The surface at stake here lies on a helix-turn-helix protein, a DNA-binding domain known from viral metagenome sequence. The binder covers a mostly greasy patch with charges around its rim. At its centre are Val65 and Met69 on a target helix, with Met62, Pro63 and Ser64 in the loop just before them. On one side runs a second loop, from Val77 through Pro79 and Arg80 to Trp84 and Arg85. On the other lies the flexible start of the chain, around Val4 and Pro6. Glu66 and Asp73 add negative charge along the helix.

Target sequence: MSRVKPQSRSQVRAQGEQKMNTIATIIKNSTLSLAEISRRLIIAGHKADASYVGRIARGEVMPSVELGMDIADILGVDPRLIEWRPEEVSK

The binder is a minibinder of 85 residues, folded as three helices. Helix 2 supplies most of the contacts, and helix 1 supplies several more.

Starting binder: DIIRREIRRFLRRLARRLDRIYRRAERRSRAVRRRVEEFYYQIFYQIFLFLYEYRNRENYEELAEEYIEAVAELRKMLKRLERAA

Co-folded model of the target and the binder:
Amino acid sequence: MSRVKPQSRSQVRAQGEQKMNTIATIIKNSTLSLAEISRRLIIAGHKADASYVGRIARGEVMPSVELGMDIADILGVDPRLIEWRPEEVSK
Amino acid sequence: DIIRREIRRFLRRLARRLDRIYRRAERRSRAVRRRVEEFYYQIFYQIFLFLYEYRNRENYEELAEEYIEAVAELRKMLKRLERAA
């Protein structure tokens, strides 16, 4: 059996009522620009210019695991609560 | 310690291989990308959780054994995806 077990959205909600936010929302609520995030990622050794970070923010491309971990660190958020895929707008 | 570092290095290597599979699928066709994308997301999220928990946890022994088994399964899944793409 080669099953990978992702957490479901109901499991996340049951684990303490913490709400997942899209990476777009998290970046929007931060004080950091895409350029600043890119600059910190480049200092950390990534090849991630601001255009590429913008594509990640809009959900157009998935980051690598290593890049995603460093983005979460830069934003100061729990990476388990980041939704990297875009969600339908219903605010 | 050495075991913690080796597990982390191993998971990072699998994550890089997963990223290569996704990038290849992205370039080939929309149909191939769609098949890979859901599987990629599930594997991506699991590796992400493993690396995050491993970084922030103090209890390595039970976690390491659990993750070694999961990593072996992820390696087999990546090989199958690579052959199917």

Both the structures and the verdicts on binding below are computed from predicted complexes; nothing has been measured. Each mutant is compared with the reference, meaning the best design so far. For the starting binder, the model offers no pose reliable enough to read contacts from.

## Trial 1: F44W

The mutation sits in the middle of helix 2 and exchanges one aromatic side chain for a larger one. Without a trustworthy starting pose, the contacts of the old Phe44 cannot be described.

Model output for F44W: greatly improved binding to the target. The mutant becomes the reference. Trp44 now rests against the target's Met62, Ser64, Val65 and Trp84, and its side chain hydrogen-bonds to the backbone of Pro63. A likely reason is that tryptophan offers both a broad nonpolar face and a polar N–H, and this site uses both.

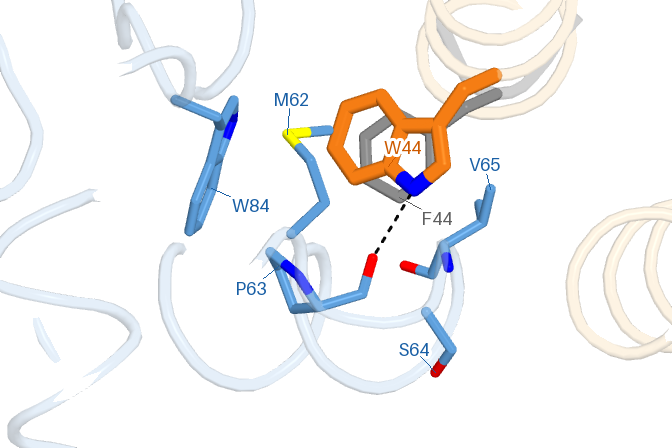
Close-up of F44W with the target's Met62, Pro63, Ser64, Val65 and Trp84; the old side chain is gray, the new one orange and the target's residues blue. Here and below, any dashes link polar atoms that lie close in one sampled model; some don't hold up in repeat predictions, and the text doesn't count them.

## Trial 2: F48Y

Phe48 lies one helical turn after Trp44. In the reference it touches the target's Val65, Gly68, Met69, Pro79 and Trp84. The mutation adds a hydroxyl to the same ring.

Carrying F48Y, the binder is predicted to form an interaction that roughly matches that of the reference, which therefore stays. Tyr48 gains hydrogen bonds to Trp84 and to the backbone of Pro79, but it loses Val65, and elsewhere the binder's Leu63 lets go of the target's Val4. Perhaps the new polar contacts only offset the lost nonpolar ones.

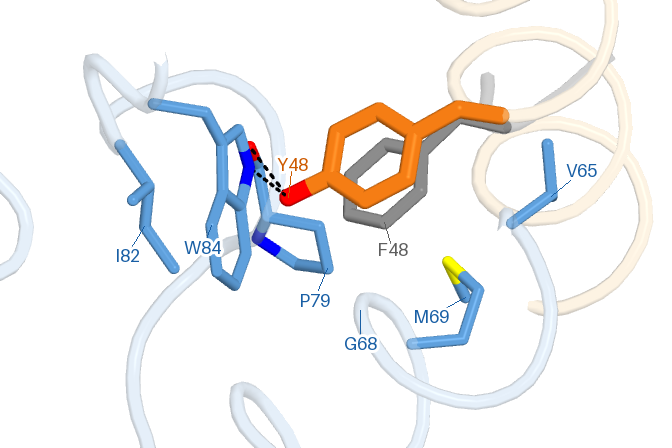
Close-up of F48Y with the target's Val65, Gly68, Met69, Pro79, Ile82 and Trp84.

## Trial 3: Y45S

Tyr45 is the neighbor of Trp44 on helix 2. In the reference it leans on the target's Arg9 and hydrogen-bonds to the backbone of Arg80. Serine keeps a hydroxyl but loses the ring.

Tagged Y45S, the binder is predicted to bind the target less readily, and the reference stays. Ser45 holds no lasting contact and the whole pose shifts; the binder's Tyr40 picks up Met62, while Leu63 loses Val4. Serine is probably too small to replace what the tyrosine reaches.

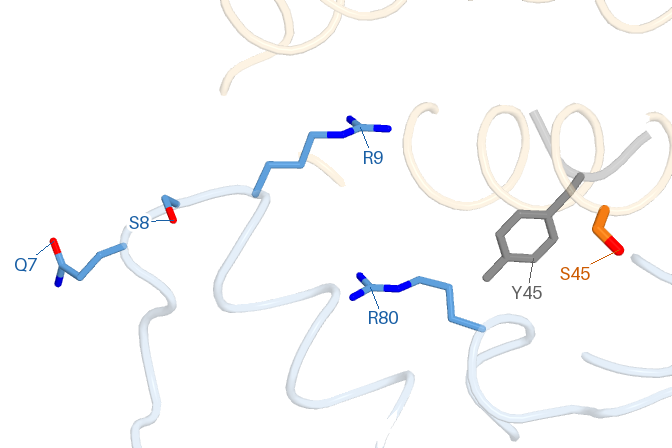
Close-up of Y45S with the target's Gln7, Ser8, Arg9 and Arg80.

## Trial 4: F48G/Y52W/E53D/E66M

Three of these mutations are on helix 2 and one, E66M, is on helix 3. Phe48 has the contacts described in Trial 2. Tyr52 touches the target's Met69, Pro79 and Arg80. Glu53 lies against Pro6 and hydrogen-bonds to the backbone of Gln7, and the binder's Glu66 meets Val4.

The four mutations together leave the predicted hold on the target, versus the reference, much looser, so they are not kept. Gly48 only grazes Val65 and Met69. Trp52 reaches Asp73, Val77, Asp78 and Pro79, and Asp53 forms a salt bridge with Arg80, but Met66 finds nothing stable. The pose moves, and the binder's Tyr45, Phe50 and Leu63 each lose a contact. Removing the whole side chain at 48 may well contribute, though this mutant cannot separate the four effects.

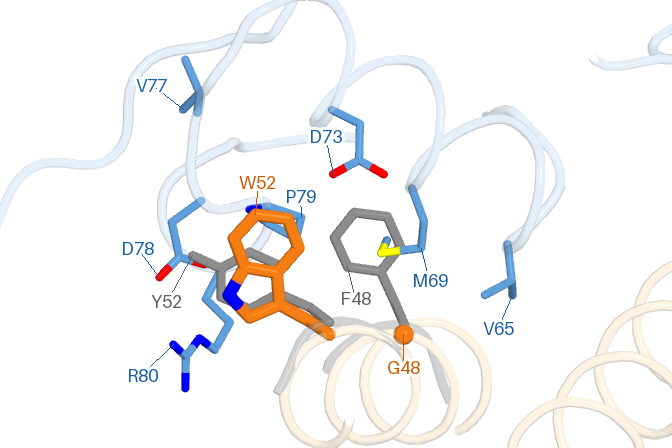
Close-up of Y52W and F48G, with the old binder laid onto the new pose, and the target's Val65, Met69, Asp73, Val77, Asp78, Pro79 and Arg80.

## Trial 5: R16I

Arg16 is on helix 1. It lies along the target's Glu66 and forms a salt bridge with it. Isoleucine is nonpolar and carries no charge.

Model output for R16I: impaired binding to the target. The reference stays. Ile16 has no stable contact with the target. The likely cause is simple: the negative charge of Glu66 loses its positive partner.

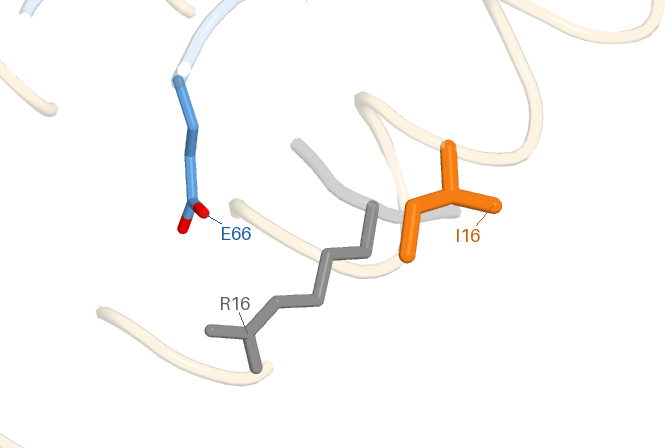
Close-up of R16I with the target's Glu66.

## Trial 6: D19S/I47M/E62K/L63E

This mutant changes all three helices. On helix 1, Asp19 touches the target's Ser64. On helix 2, Ile47 sits against Val65. On helix 3, Glu62 makes no stable contact and Leu63 meets Val4.

Carrying these four mutations, the binder is predicted to form a far weaker interaction than the reference, which is retained. Met47 keeps Val65, but Ser19, Lys62 and Glu63 have no lasting contacts. The pose shifts, and unmutated residues suffer too: Ala15 leaves Val65, Arg16 loses its salt bridge with Glu66, and Tyr45 leaves Arg9. Placing a charge at 63, where leucine met a nonpolar valine, may be part of the problem, but the mutations are not tested singly.

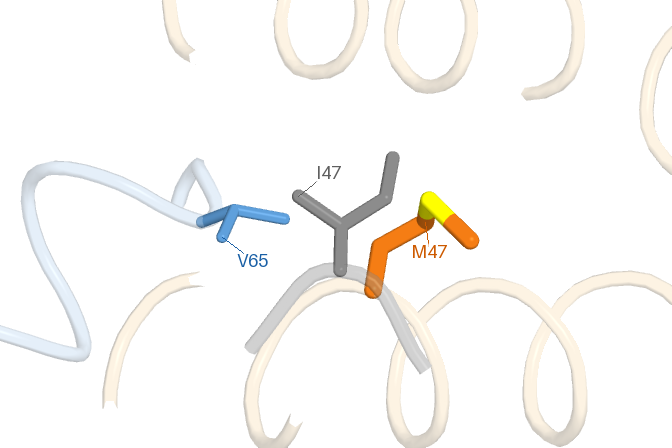
Close-up of I47M with the target's Val65.

## Trial 7: L49Y

Leu49, on helix 2, touches the target's Pro6 and Arg80 in the reference. Tyrosine is larger and adds a hydroxyl.

Tagged L49Y, the binder is predicted to bind the target more readily, and the mutant becomes the new reference. Yet Tyr49 shows no stable contact in this model, and Leu63 again loses Val4. The listed contacts do not explain the gain.

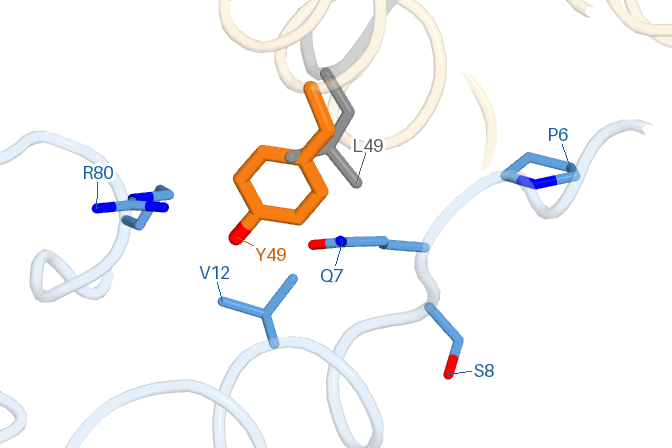
Close-up of L49Y with the target's Pro6, Gln7, Ser8, Val12 and Arg80.

## Trial 8: L51F

Leu51, also on helix 2, rests against the target's Met69. The mutation replaces a branched nonpolar side chain with a bulkier aromatic one.

L51F leaves the predicted hold on the target, versus the reference, much looser, and it is dropped. Phe51 still meets Met69, and Tyr49 gains Ser8 and Arg80, but the pose shifts. A plausible reading is that the larger ring does not fit the space leucine fills.

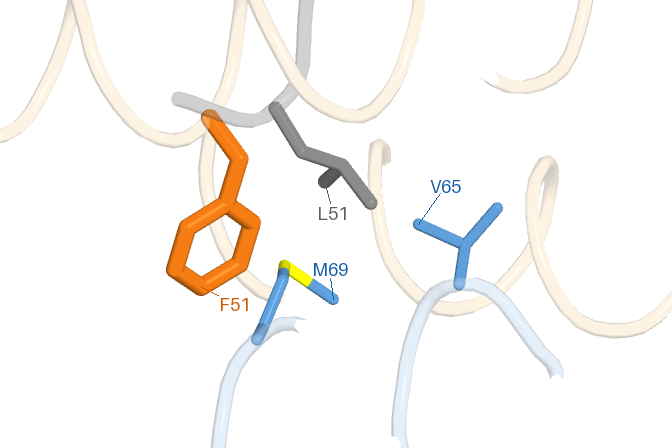
Close-up of L51F with the target's Val65 and Met69.

## Trial 9: A15V/Y52W/R55K/E73I

Ala15, on helix 1, touches the target's Val65. On helix 2, Tyr52 lies against Pro79 and Arg80, while Arg55 rests on Met69 and forms a salt bridge with Asp73. Glu73, on helix 3, has no stable contact.

Model output for this combination: severely impaired binding to the target. The reference stays. The model gives no dependable pose for the mutant, so its new contacts cannot be read. Valine may crowd the spot where the small alanine meets Val65, but with four mutations at once that is only a suspicion.

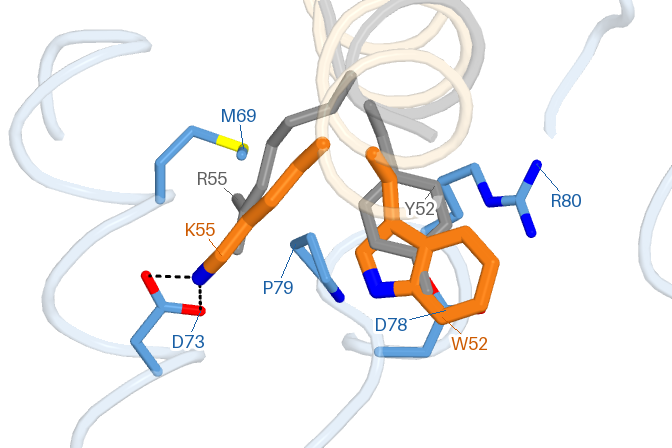
Close-up of Y52W and R55K with the target's Met69, Asp73, Asp78, Pro79 and Arg80.

## Trial 10: V36I/Y52W/R55K/R57E

Two mutations from the previous mutant return with two new partners. Tyr52 and Arg55 have the contacts just described. Val36, on helix 2, and Arg57, in the loop after it, have no stable contact with the target.

Carrying these four mutations, the binder is predicted to form a stronger interaction than the reference, and all four are carried forward. Trp52 adds Met69 to Pro79 and Arg80. Lys55 keeps the salt bridge with Asp73, though not the contact with Met69. Tyr49 gains Arg80, while Arg12 loses Glu66. The wider nonpolar surface of Trp52 may help, but the credit belongs to the group.

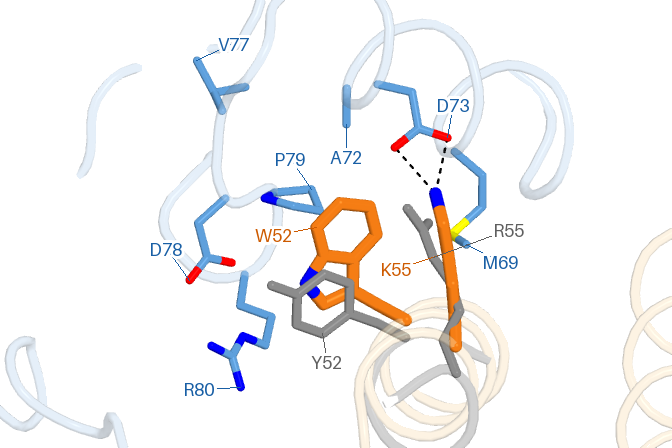
Close-up of Y52W and R55K with the target's Met69, Ala72, Asp73, Val77, Asp78, Pro79 and Arg80.

## Trial 11: R30A/Y45F/E53D/E57Q

In the current reference, Tyr45 rests on the target's Met62, Trp84 and Arg85, and hydrogen-bonds to Glu83 and to the backbone of Trp84. Phenylalanine keeps the ring without the hydroxyl. Arg30 and Glu53, on helix 2, and Glu57, in the loop, have no stable contacts.

Tagged with these mutations, the binder is predicted to bind the target less readily, and the reference stays. Phe45 keeps its three nonpolar neighbors but loses both hydrogen bonds. Trp52 also lets go of Met69, despite new salt bridges from Arg12 to Glu66 and from the binder's Glu38 to Arg85. The missing hydroxyl is a reasonable suspect, though not an isolated one.

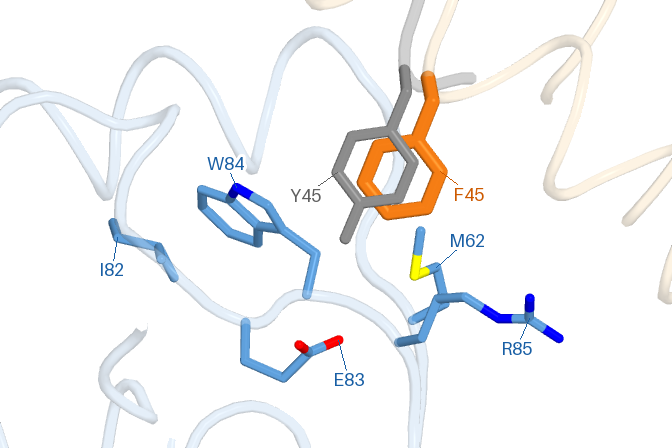
Close-up of Y45F with the target's Met62, Ile82, Glu83, Trp84 and Arg85.

## Trial 12: I3T

Ile3 is near the start of helix 1 and has no stable contact with the target. Threonine is more polar.

I3T leaves the predicted hold on the target, versus the reference, about as it was, and the mutation is not adopted. Thr3 is equally free of contacts, which fits the small effect. Arg12 regains its salt bridge with Glu66, without a clear benefit.

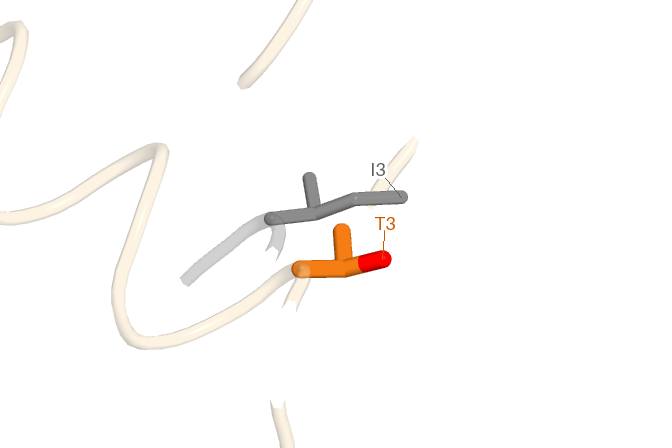
Close-up of I3T; no target residue is close enough to be drawn.

## Trial 13: D19N/Y45L/E66A/L74I

Asp19 touches the target's Ser64, and Tyr45 has the contacts listed in Trial 11. On helix 3, the binder's Glu66 only skims Lys5 and Pro6, and Leu74 has no stable contact.

Model output for this combination: severely impaired binding to the target. The reference stays. Leu45 merely brushes Arg9, and the other three new residues have no lasting contacts. The pose shifts; Arg16 loses its salt bridge with Glu66, and the binder's Tyr41 leaves Pro86. Leucine, with neither ring nor hydroxyl, probably cannot stand in for Tyr45, but three other mutations share the blame.

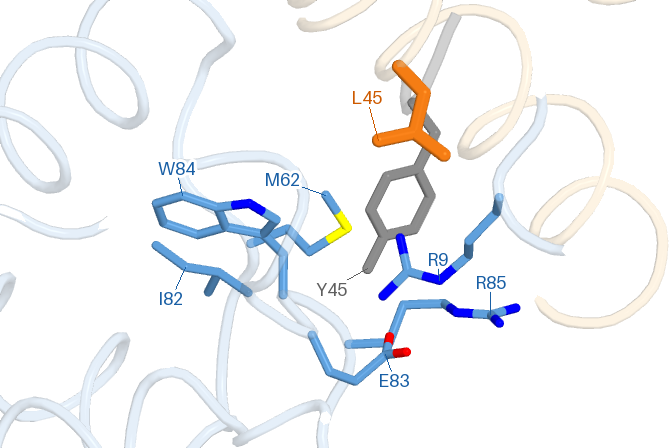
Close-up of Y45L with the target's Arg9, Met62, Ile82, Glu83, Trp84 and Arg85.

## Trial 14: F48L

Phe48 still touches the target's Val65, Gly68, Met69, Pro79 and Trp84. Leucine is also nonpolar, but smaller and without a ring.

Carrying F48L, the binder is predicted to form a stronger interaction than the reference, and the mutant takes its place. Leu48 keeps Val65, Met69 and Pro79 and adds Arg80. Around it, Arg12 pairs with Glu66, Trp52 reaches Asp78, and Tyr45 trades Met62 and Glu83 for a hydrogen bond to the backbone of Ile82. Possibly the smaller side chain lets its neighbors settle better.

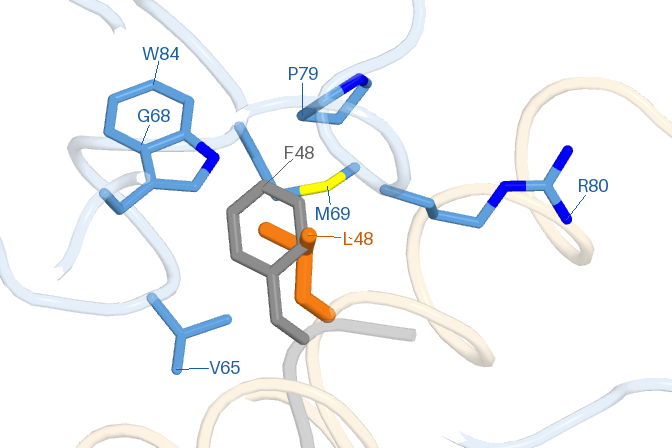
Close-up of F48L with the target's Val65, Gly68, Met69, Pro79, Arg80 and Trp84.

## Trial 15: L48G

The same position changes again, this time alone and from leucine to glycine. Leu48 has the four contacts just described.

Tagged L48G, the binder is predicted to bind the target less readily, and the reference stays. Gly48 only skims Val65 and Met69. The pose shifts, and Trp52 loses Met69. With no side chain, glycine likely leaves the nonpolar patch uncovered.

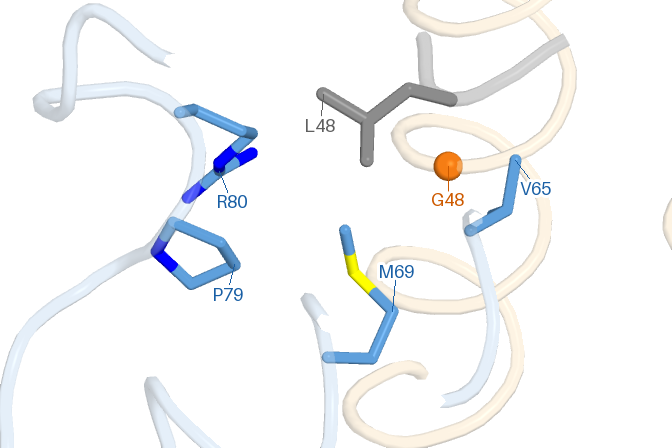
Close-up of L48G with the target's Val65, Met69, Pro79 and Arg80.

## Trial 16: L51F

This mutation is tried before in Trial 8, but the reference now also carries the changes at 36, 48, 52, 55 and 57. Leu51 still rests on the target's Met69.

L51F leaves the predicted hold on the target, versus the reference, looser, and it is not kept. Phe51 touches Val65 and Glu66 as well as Met69, yet the pose shifts. More contacts at one residue do not make a better interface here; the ring's bulk is again the likely difficulty.

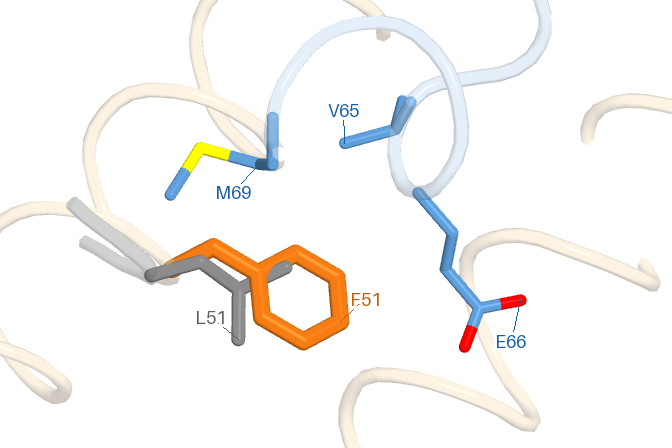
Close-up of L51F with the target's Val65, Glu66 and Met69.

## Trial 17: A15L/D19T/W44M/I47E

Ala15 and Ile47 both touch the target's Val65, and Asp19 lightly meets Ser64. Trp44 holds Met62, Ser64, Val65 and Trp84, along with its hydrogen bond to the backbone of Pro63.

Model output for this combination: severely impaired binding to the target. The reference stays. No reliable pose emerges, so no new contacts can be described. A charged glutamate facing nonpolar Val65 and the loss of the Trp44 ring are both plausible causes, which this mutant cannot separate.

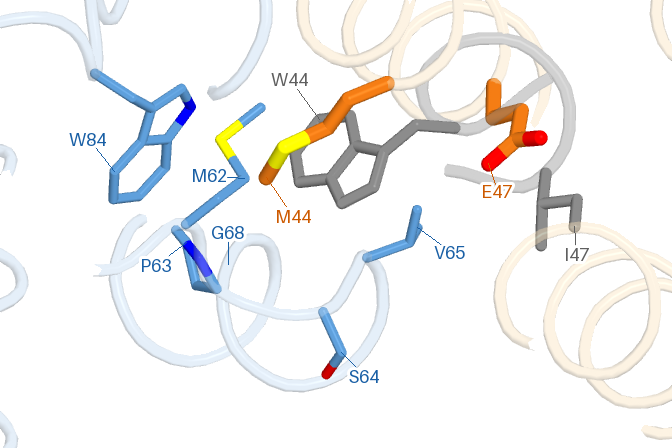
Close-up of W44M and I47E with the target's Met62, Pro63, Ser64, Val65, Gly68 and Trp84.

## Trial 18: E38R/Y40N/Y45E/E53D

All four mutations are on helix 2. Tyr45 rests on the target's Trp84 and Arg85 and hydrogen-bonds to the backbones of Ile82 and Trp84. Tyr40 and Glu53 make only light contacts, and Glu38 makes none that lasts.

Carrying these mutations, the binder is predicted to form a weaker interaction than the reference, which stays. Glu45 pairs with Lys19 and Asp53 with Arg80, while the binder's Tyr22 gains Met62 and its Arg23 gains the target's Tyr52. The pose shifts, however. The new charge pairs apparently do not make up for the tyrosine's lost contacts, though the four mutations act together.

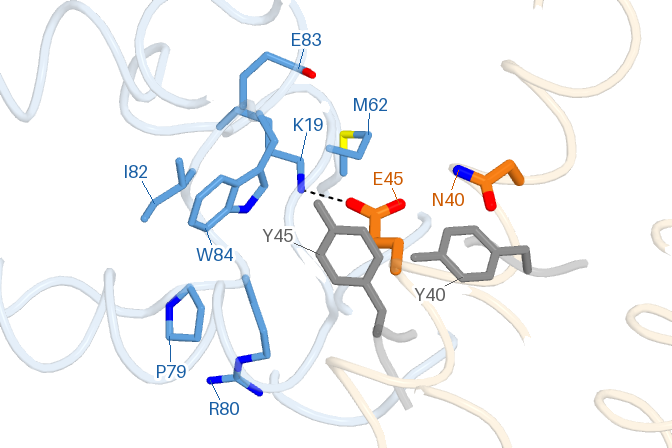
Close-up of Y45E and Y40N with the target's Lys19, Met62, Pro79, Arg80, Ile82, Glu83 and Trp84.

## The final design

The best design is the mutant from Trial 14. It carries V36I, F44W, F48L, L49Y, Y52W, R55K and R57E, and its predicted binding is far better than that of the starting binder.

Final binder: DIIRREIRRFLRRLARRLDRIYRRAERRSRAVRRRIEEFYYQIWYQILYFLWEYKNEENYEELAEEYIEAVAELRKMLKRLERAA

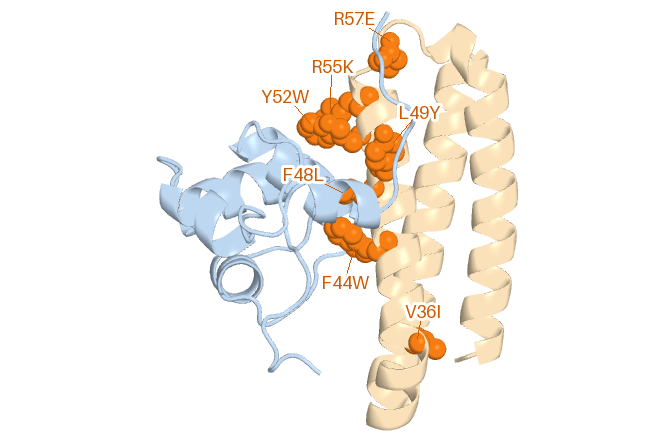
The whole final complex, with the target pale blue, the binder pale orange, and the side chains that differ from the start shown as orange spheres.

## What this target wants from a binder

The predictions favor a nonpolar core on helix 2, framed by well-placed charges. At 44, a tryptophan serves the groove around Met62, Val65 and Trp84; F44W, tested alone, brings a large predicted gain. At 48, the best choice is a mid-sized nonpolar side chain: leucine beats phenylalanine, tyrosine merely equals phenylalanine, and glycine loses. At 51, leucine suits Met69, and phenylalanine is worse against two different references.

Position 45 favors tyrosine, which combines a ring with a hydroxyl. Serine alone is worse, and phenylalanine, leucine and glutamate all appear in weaker mutants, though never alone. Position 49 also favors tyrosine over leucine. In the final model Tyr49 touches Pro6 and Arg80, but its contacts do not explain the original gain.

The target's acidic residues call for positive partners. Arg16 answers Glu66, and replacing it with isoleucine costs predicted binding. Lys55 answers Asp73, next to Trp52 on Pro79 and Arg80. That pair arrives with other mutations, and also appears in a mutant that fails, so its own share is unknown.

Ala15 and Ile47 both face Val65. Larger residues at 15 and a glutamate at 47 occur only in failing combinations, which makes caution sensible without proving the point. What the predictions most clearly advise against is an empty position 48, a bulky ring at 51, and an uncharged residue at 16.